A histidine partway along a helix, with a ring suited to both packing and hydrogen bonding, is the most distinctive residue of this site. The target is a DUF222 domain-containing protein from Actinoplanes, and the binder is an antibody Fv.

Target sequence: MLNATNQTAPTIAPAHAHLLAELARIRRVLDVLPLPDDTAAKAHQEISETEVALLEADPDRRRITGCLERLALALAASGALDHAGQALSAPLESLAGWLGDSGQSVRDLVGPR

Starting design: VH: QVQLKESGPGLVAPSQSLSITCTVSGFSIKFWDVNWVRQPPGKGLEWLGMIQTDGSPSYNSALKSRLSISKDNSKSQVFLKMNSLHTDDTARYYCARQETLDIAYWGQGTTLTVSS VL: DIQMTQSPASLSASVGETVTITCRASGNIGFFLAWYQQKQGKSPQLLVYYAFLLADGVPSRFSGSGSGTQYSLKINSLQPEDFGSYYCQHLTESPATFGGGTKLEIK

The two are predicted to dock like this:
């Protein structure tokens, strides 16, 4: 179970709460993709770390960028981005858009190949 | 497709034990936590417990002494056991996949009747 | 443990009306709240997560709101398919308790 008791839970919804929905979409796509077990485990781990970071009152953009880069690399290396197309690239691009200039490395990984 | 399906004995006498099996398909319980929820006839939903990806269970504190949750990753099965049944344990029992912020995927449920 | 108090327990309304269902938590749950709809004889279905985000396919006449310990589900312009039972649930920690439910009936 996601533990939101990291004691800094916000009293006002984070401005970026919609990004949690994008991560949920990625998780659901992973359910239907034929991924190696180690790739699936890595992808789920990086998504979970991103969710934790997004739930903080002051999200650490460098940590989130790192998680999304590692996620995108794992999915690219496995062929999942080619196989799933926009079902994976669209939510990753949305998350990269929130990062602004810091998200360029993520956009480079999920863009036209 | 993500699917969960509960199967159990249907009818059990008081003081006996319940075993219900949740069989899943379309996802791996290596990567998803699973909840157990019950609903007595005409009443609300009651969270019973859950099992984490690493096999660690958590339980409703009021029922903890009677509950045991375990799983077998290779069989794609999660197990609920409940001892010392009472007629008040008559309910529909659900297993459901834990999402980050919700429980979106539910089994159809299986009915347990506890009666002499 | 965090307890959820849901009100009202039952509600009668006509098609086209707007209704609001409320949940109160015994402690701060920080938007980790979901709303479910359950039709007679069916499994619960997710409507709202993180207090205000609509699940896929849920019509925009549903909306969630609230913060801290008090949350609401609002249904605008009730349709015939909206009648049934509604539950809130916190997902802050174990045990992830449910509200007592609200039965929404046609007037």
């Amino acid at each position: 179970m996601l533990n939101a008791t990291n004691q800094t839970a916000p009293t006002i919804a984070p401005a970026h709460a919609h990004l949690l929905a994008e991560l949920a979409r990625i998780r659901r796509v992973l359910d239907v993709l034929p991924l190696p077990d180690d790739t699936a485990a890595k992808a789920h781990q990086e998504i979970s770390e991103t969710e934790v970071a997004l739930l903080e009152a002051d999200p650490d953009r460098r940590r989130i960028t790192g998680c999304l880069e590692r996620l995108a690399l794992a999915l690219a290396a496995s062929g999942a981005l080619d196989h799933a197309g926009q079902a994976l690239s669209a939510p990753l691009e949305s998350l990269a858009g929130w990062l602004g200039d810091s998200g360029q490395s993520v956009r480079d990984l999920v863009g036209p190949r | 497709q993500v699917q969960l399906k509960e199967s159990g004995p249907g009818l059990v006498a008081p003081s006996q034990s319940l075993s219900i099996t949740c069989t899943v398909s379309g996802f791996s319980i290596k990567f998803w936590d699973v909840n157990w929820v019950r609903q007595p006839p005409g009443k609300g939903l009651e969270w019973l417990g859950m099992i984490q990806t690493d096999g660690s269970p958590s339980y409703n504190s009021a029922l903890k002494s009677r509950l045991s949750i375990s799983k077998d990753n290779s069989k794609s099965q999660v197990f609920l056991k409940m001892n010392s049944l009472h007629t008040d344990d008559t309910a529909r029992y659900y297993c459901a996949r834990q999402e980050t912020l919700d429980i979106a995927y539910w089994g159809q449920g299986t009915t347990l009747t506890v009666s002499s | 443990d965090i307890q959820m108090t849901q009100s009202p327990a039952s509600l009668s309304a006509s098609v086209g009306e707007t209704v609001t269902i409320t949940c109160r938590a015994s402690g701060n749950i920080g938007f980790f709240l979901a709303w479910y709809q359950q039709k007679q004889g069916k499994s619960p279905q997710l409507l709202v997560y993180y207090a205000f985000l609509l699940a896929d396919g849920v019509p925009s006449r549903f909306s969630g709101s609230g913060s801290g310990t008090q949350y609401s589900l609002k249904i605008n312009s009730l349709q015939p398919e909206d009648f049934g039972s509604y539950y809130c649930q916190h997902l802050t920690e174990s045990p992830a308790t449910f509200g007592g439910g609200t039965k929404l009936e046609i007037k």

Numbering runs sequentially along each chain rather than following an antibody scheme, and binder residues are marked VH or VL. The structures and binding effects are all computed and would need confirming by experiment.

## Trial 1: CDR-L1

VL F31H is predicted to be deleterious relative to the starting design. Histidine keeps a ring but makes it smaller and more polar. Neither design can be placed reliably on the target, so contacts offer no explanation.

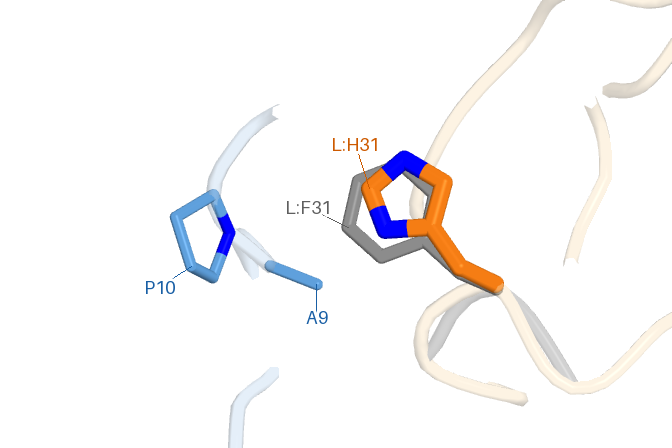
VL F31H near target Ala9 and Pro10, with the old binder overlaid on the new pose, the old side chain gray, the new one orange and target residues blue. In every panel, a dashed line is a polar contact in that particular model; the discussion ignores those that don't recur across predictions.

## Trial 2: CDR-H1

VH F27L, again made on the starting design, is computed to be unfavorable. The position stays hydrophobic but loses its aromatic ring, and the binding geometry remains uncertain.

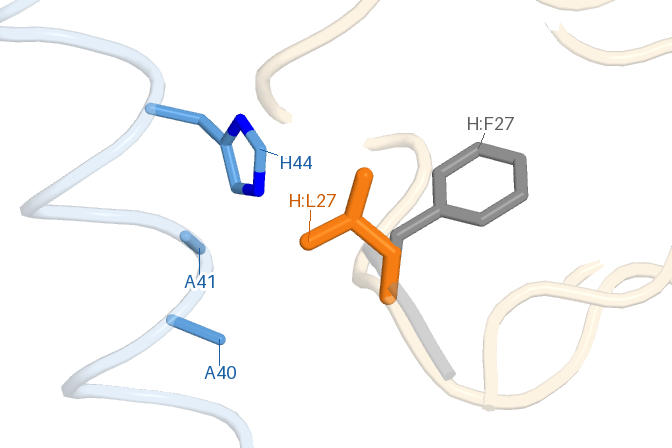
VH F27L overlaid in the new pose, beside target Ala40, Ala41 and His44.

## Trial 3: CDR-H3, L2 and L3

Together, VH Q98V and VL Y50V, L53S and T92Q are predicted to be deleterious. Two CDR-L2 side chains shrink, but without a dependable complex no single mutation can be blamed.

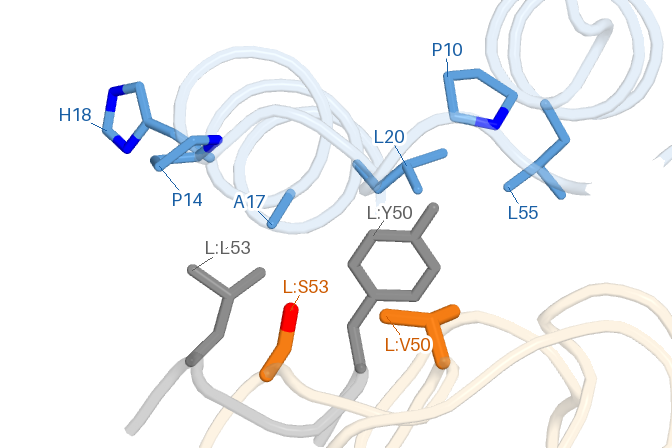
VL Y50V and L53S, with target residues including Ala17, Leu20 and Leu55.

## Trial 4: CDR-H1 and H3

The pair VH D33F and T100N is computed to be unfavorable. An acid becomes aromatic and a hydroxyl gives way to an amide, with no reliable contacts to interpret.

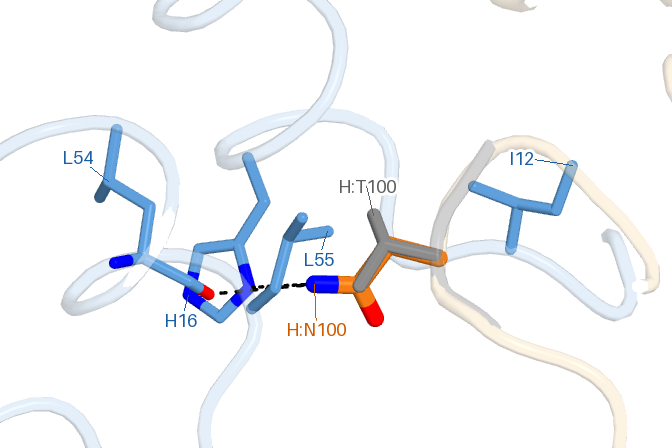
VH T100N overlaid in the new pose, near target Ile12, His16, Leu54 and Leu55.

## Trial 5: CDR-H3

Combining VH E99K with L101I is predicted to be deleterious. This reverses one charge and moves a hydrophobic branch closer to the backbone. The Fv still has no settled position.

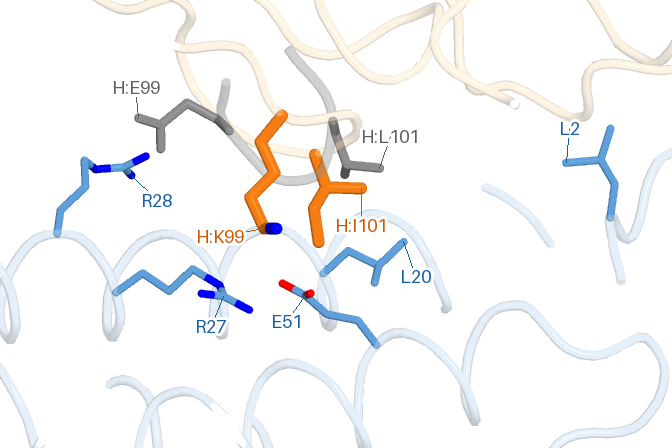
VH E99K and L101I, with target residues including Leu20, Arg27 and Glu51.

## Trial 6: CDR-H3 and the VL loops

VH Q98R with VL F32L, F52D and T92A is computed to be unfavorable. The set adds two charges and removes two rings, but the docking is too uncertain to say which matters.

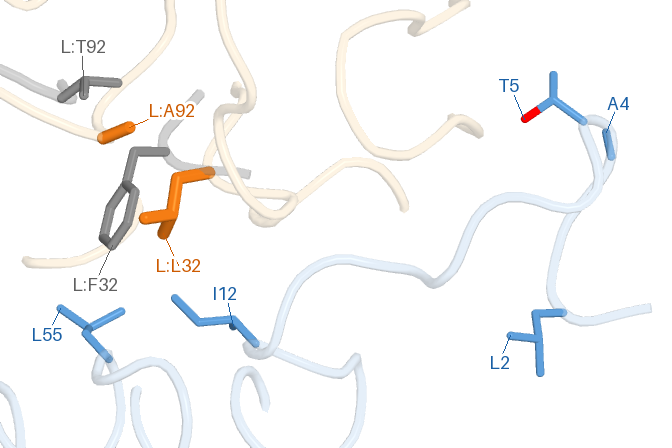
VL F32L and T92A, with target residues including Leu2, Ile12 and Leu55.

## Trial 7: Two loops on each chain

As a group, VH G26F and L101E plus VL Y50V and L91I are predicted to be deleterious. Losing a flexible glycine or charging a hydrophobic position could be costly, though no trustworthy structure supports either guess.

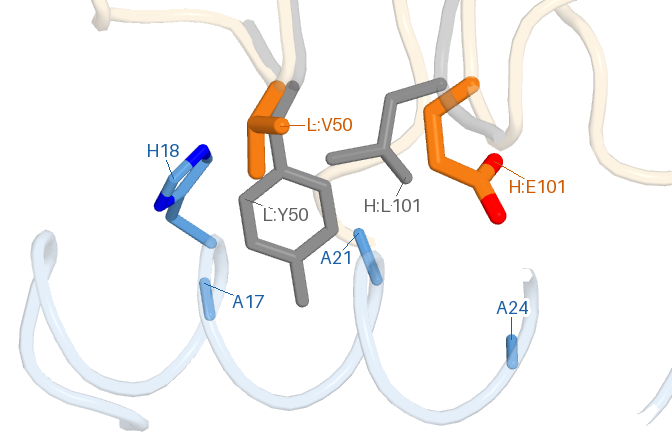
VL Y50V and VH L101E overlaid in the new pose, near target Ala17, His18, Ala21 and Ala24.

## Trial 8: CDR-H1, H2 and the VL framework

VH W32H, D33L and M50I, together with VL Y49W, are computed to be unfavorable. CDR-H1 loses ring area and a charge while the framework gains bulk. The interface remains unresolved.

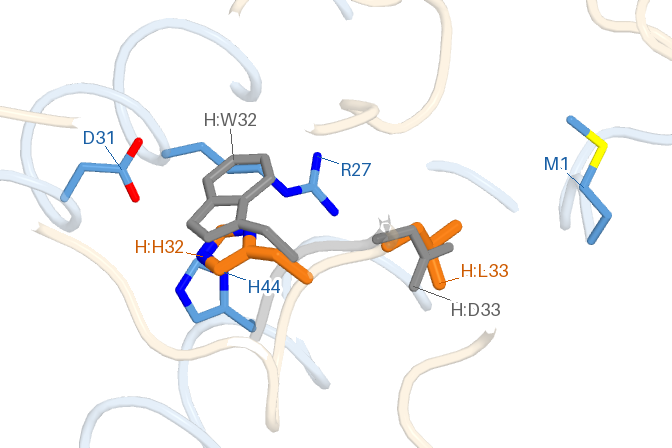
VH W32H and D33L with target Met1, Arg27, Asp31 and His44.

## Trial 9: CDR-H3

On its own, VH L101Y is predicted to be deleterious. Leucine is preferred to the larger, hydroxyl-bearing ring in this background, for reasons the uncertain pose cannot show. The starting design is still the best design so far.

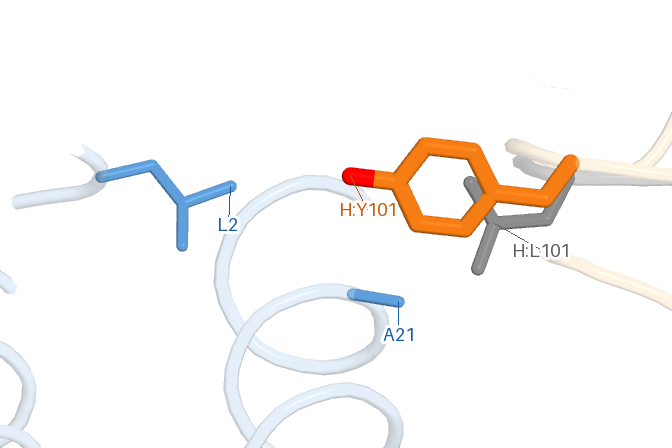
VH L101Y overlaid in the new pose, near target Leu2 and Ala21.

## Trial 10: CDR-L2

VL F52V with L53I is predicted to be beneficial, and both are carried forward. The complex now has a credible pose, in which VL Ile53 rests against target Ala17 and VL Val52 grazes target Ala13.

Those alanines lie one helical turn apart and offer a shallow nonpolar surface, which compact branched side chains plausibly suit. The two mutations share the credit.

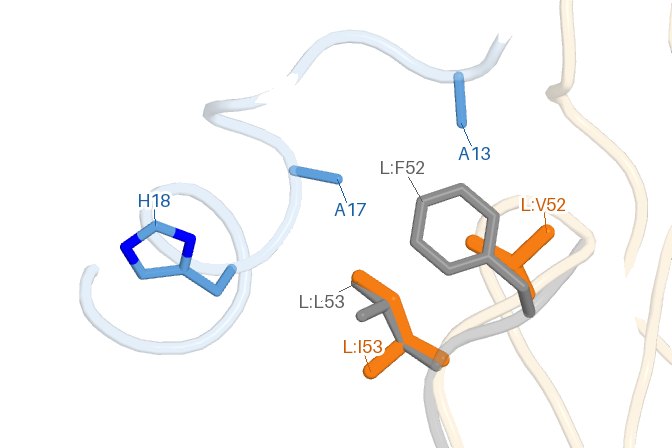
VL L53I and F52V with target Ala13, Ala17 and His18.

## Trial 11: CDR-H1

Added to that design, VH W32Y is computed to be strongly favorable and is kept. The tryptophan lies against target Arg27 and His44. Tyrosine retains both contacts and also reaches target Asp31, packing against it and forming a hydrogen bond. The likely advantage is a ring tipped with a hydroxyl, a good partner for a carboxylate.

The Fv also moves. VH Phe27 meets target Asp31, VH Lys30 meets target Asp37, and VH Thr100 gains a hydrogen bond to target Ser48. Meanwhile VL Phe31, Phe32 and Tyr50 lose their packing against target Ile12, Leu55 and Leu20, respectively, so the interface leans more on VH.

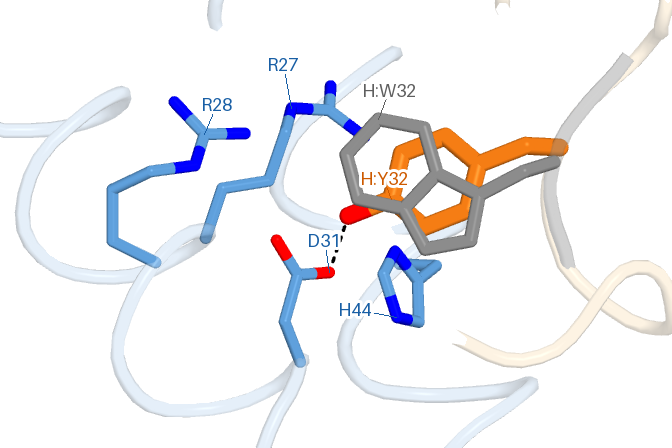
VH W32Y with target Arg27, Arg28, Asp31 and His44.

## Trial 12: CDR-L2 and L3

VL V52F, L91T, T92N and E93R are predicted to be strongly deleterious against the best design so far. None of the replaced residues has a stable target contact. The new VL Phe52 leans on target Ile12, while the three CDR-L3 residues only brush the target's N-terminal segment.

VL Ile53 regains target Ala17, but VH Lys30 leaves target Asp37 and VH Thr100 loses its bond to target Ser48. These losses may outweigh both the new contacts and the relief of a like-charge approach between VH Arg97 and target Arg28.

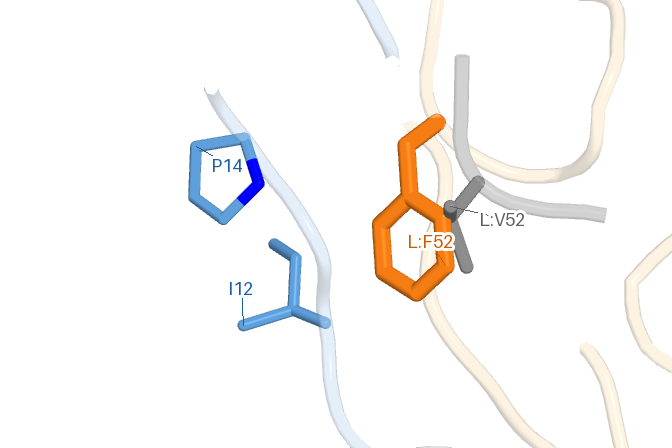
VL V52F with target Ile12 and Pro14.

## Trial 13: CDR-H3, L2 and L3

VH T100F with VL I53T, L91T and E93R is computed to be unfavorable. VH Thr100 hydrogen-bonds to target Arg27, Ser48 and Glu51. Phenylalanine has no hydroxyl and instead sits against target Leu20, Glu51 and Leu55. VL Thr53 loses isoleucine's faint contact with target Leu20, and the CDR-L3 mutations merely skim the target's N terminus.

In the shifted pose, VL Phe32 replaces VH Leu101 on target Leu55, and VH Lys30 leaves target Asp37. Losing the polar network is a plausible cause, although it is not isolated.

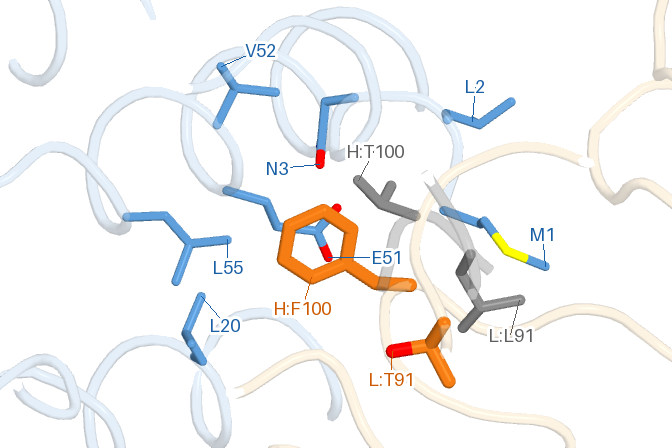
VH T100F and VL L91T, with target residues including Met1, Leu20, Glu51 and Leu55.

## Trial 14: CDR-H3 and L3

Pairing VH R97Q with VL L91V is predicted to be deleterious. VH Arg97 sits near the like charge of target Arg28 but forms a salt bridge with target Asp31. Neutral glutamine does neither, and VL position 91 has no lasting contact before or after. This suggests the bridge is worth the repulsion.

The pose also changes, bringing VL Ile53 onto target Ala17 while VH Lys30, VH Thr100 and VL Phe31 lose interactions with target Asp37, Ser48 and Ala9, respectively.

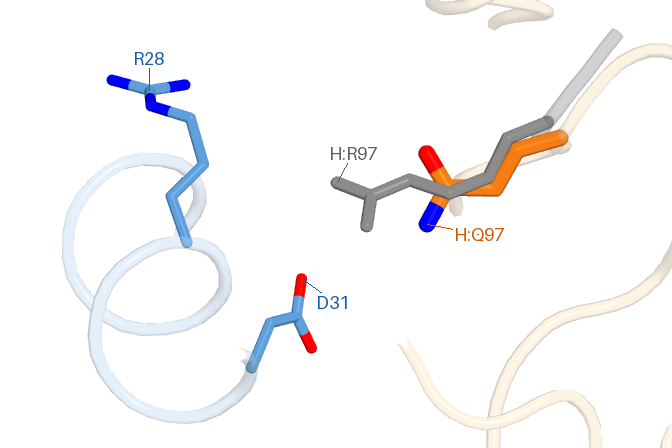
VH R97Q with target Arg28 and Asp31.

## Trial 15: CDR-L3

VL L91W alone is computed to be unfavorable. Neither side chain consistently reaches the target, so the effect is probably indirect, perhaps through the packing of neighboring loops. VL Phe31 gains target Ile12, and VL Tyr50 gains target Leu20 and a hydrogen bond to Glu51. However, VH Phe27 loses target Asp31 and VH Leu101 loses target Leu55, apparently a poor trade.

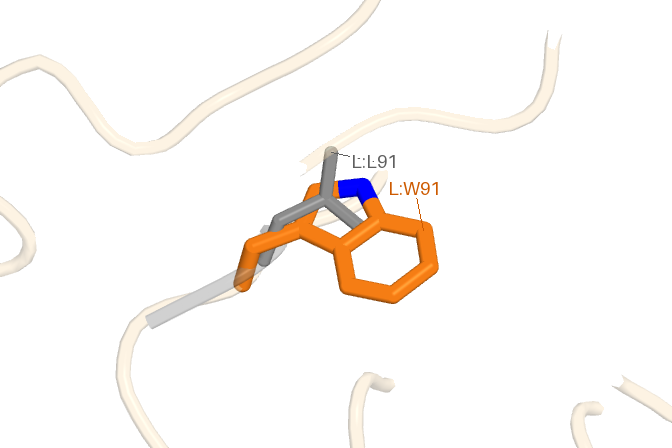
VL L91W overlaid in the new pose, with no target residue near enough to draw.

## Trial 16: CDR-L1 and L2

VL F31H, F32A, Y50W and V52F are predicted to be beneficial, and all four are kept. VL Trp50 still packs against target Leu55, though without tyrosine's hydrogen bond to that backbone. VL Phe52 covers target Pro10 and Ala13, where valine has no stable contact. VL His31 only grazes target Pro10, giving up phenylalanine's packing on Ala9 and Pro10, and VL position 32 stays disengaged.

Elsewhere, VH Glu99 gains a salt bridge to target Arg27, and VH Arg97 no longer crowds target Arg28. Better nonpolar coverage and charge pairing may explain the gain, but no single mutation can claim it. VL F31H and V52F also appear in unfavorable trials, so they may depend on context or simply be tolerated.

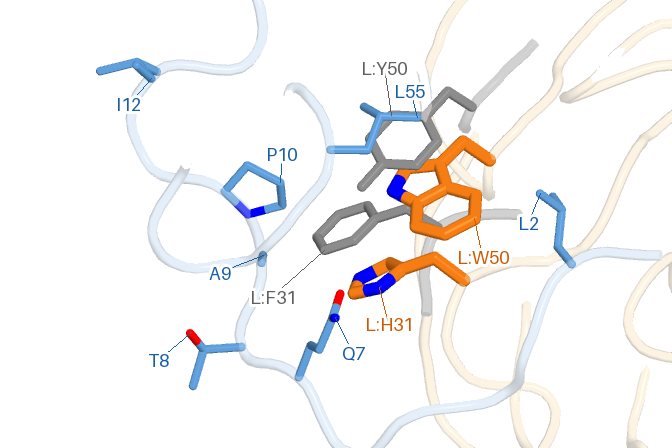
VL Y50W and F31H, with target residues including Ala9, Pro10 and Leu55.

## Trial 17: CDR-H3 and L1

VH R97Y and Y105D with VL I29L and G30S are computed to be strongly unfavorable, and the Fv can no longer be placed reliably. Beforehand, VH Arg97 bridges to target Asp31, VH Tyr105 lightly touches target Arg28, and neither VL residue holds a contact. Tyrosine cannot supply that salt bridge, which fits trial 14, though the other mutations may contribute.

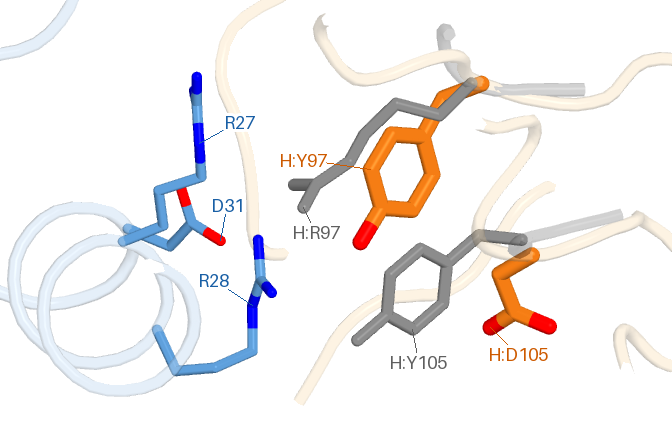
VH R97Y and Y105D with target Arg27, Arg28 and Asp31.

## What this target wants

The overall best design comes from trial 16. It has a confidently modelled interface and is predicted to be far more favorable than the start. It carries VH W32Y and VL F31H, F32A, Y50W and L53I, with VL position 52 back at its original phenylalanine.

Final design: VH: QVQLKESGPGLVAPSQSLSITCTVSGFSIKFYDVNWVRQPPGKGLEWLGMIQTDGSPSYNSALKSRLSISKDNSKSQVFLKMNSLHTDDTARYYCARQETLDIAYWGQGTTLTVSS VL: DIQMTQSPASLSASVGETVTITCRASGNIGHALAWYQQKQGKSPQLLVYWAFILADGVPSRFSGSGSGTQYSLKINSLQPEDFGSYYCQHLTESPATFGGGTKLEIK

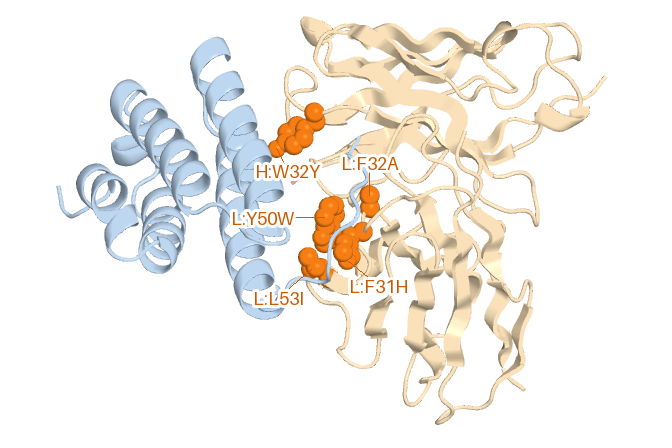
The final complex, with the target pale blue, the binder pale orange and side chains that differ from the start as orange spheres.

The predictions favor an interface led by VH. The clearest evidence is for tyrosine at VH position 32, which packs against target Arg27 and His44 while hydrogen-bonding to Asp31. Nearby, VH Phe27 rests on target Asp31, and VH Phe31 covers target Ala40, Ala41 and His44. Complementary charges pair VH Lys30, Arg97 and Glu99 with target Asp37, Asp31 and Arg27, respectively, and the small, polar VH Thr100 links target Arg27, Ser48 and Glu51.

On the nonpolar part of the site, the favored design places aliphatic VH Leu101 on target Leu20 and Leu55, aromatic VL Trp50 on target Leu55, and VL Phe52 on target Pro10 and Ala13.

The predictions argue against tryptophan at VL position 91 and, less directly because those mutations come in groups, against removing the charge of VH Arg97 or putting a large hydrophobe in place of VH Thr100. More generally, they disfavor gaining VL contacts at the expense of the VH packing and hydrogen bonds.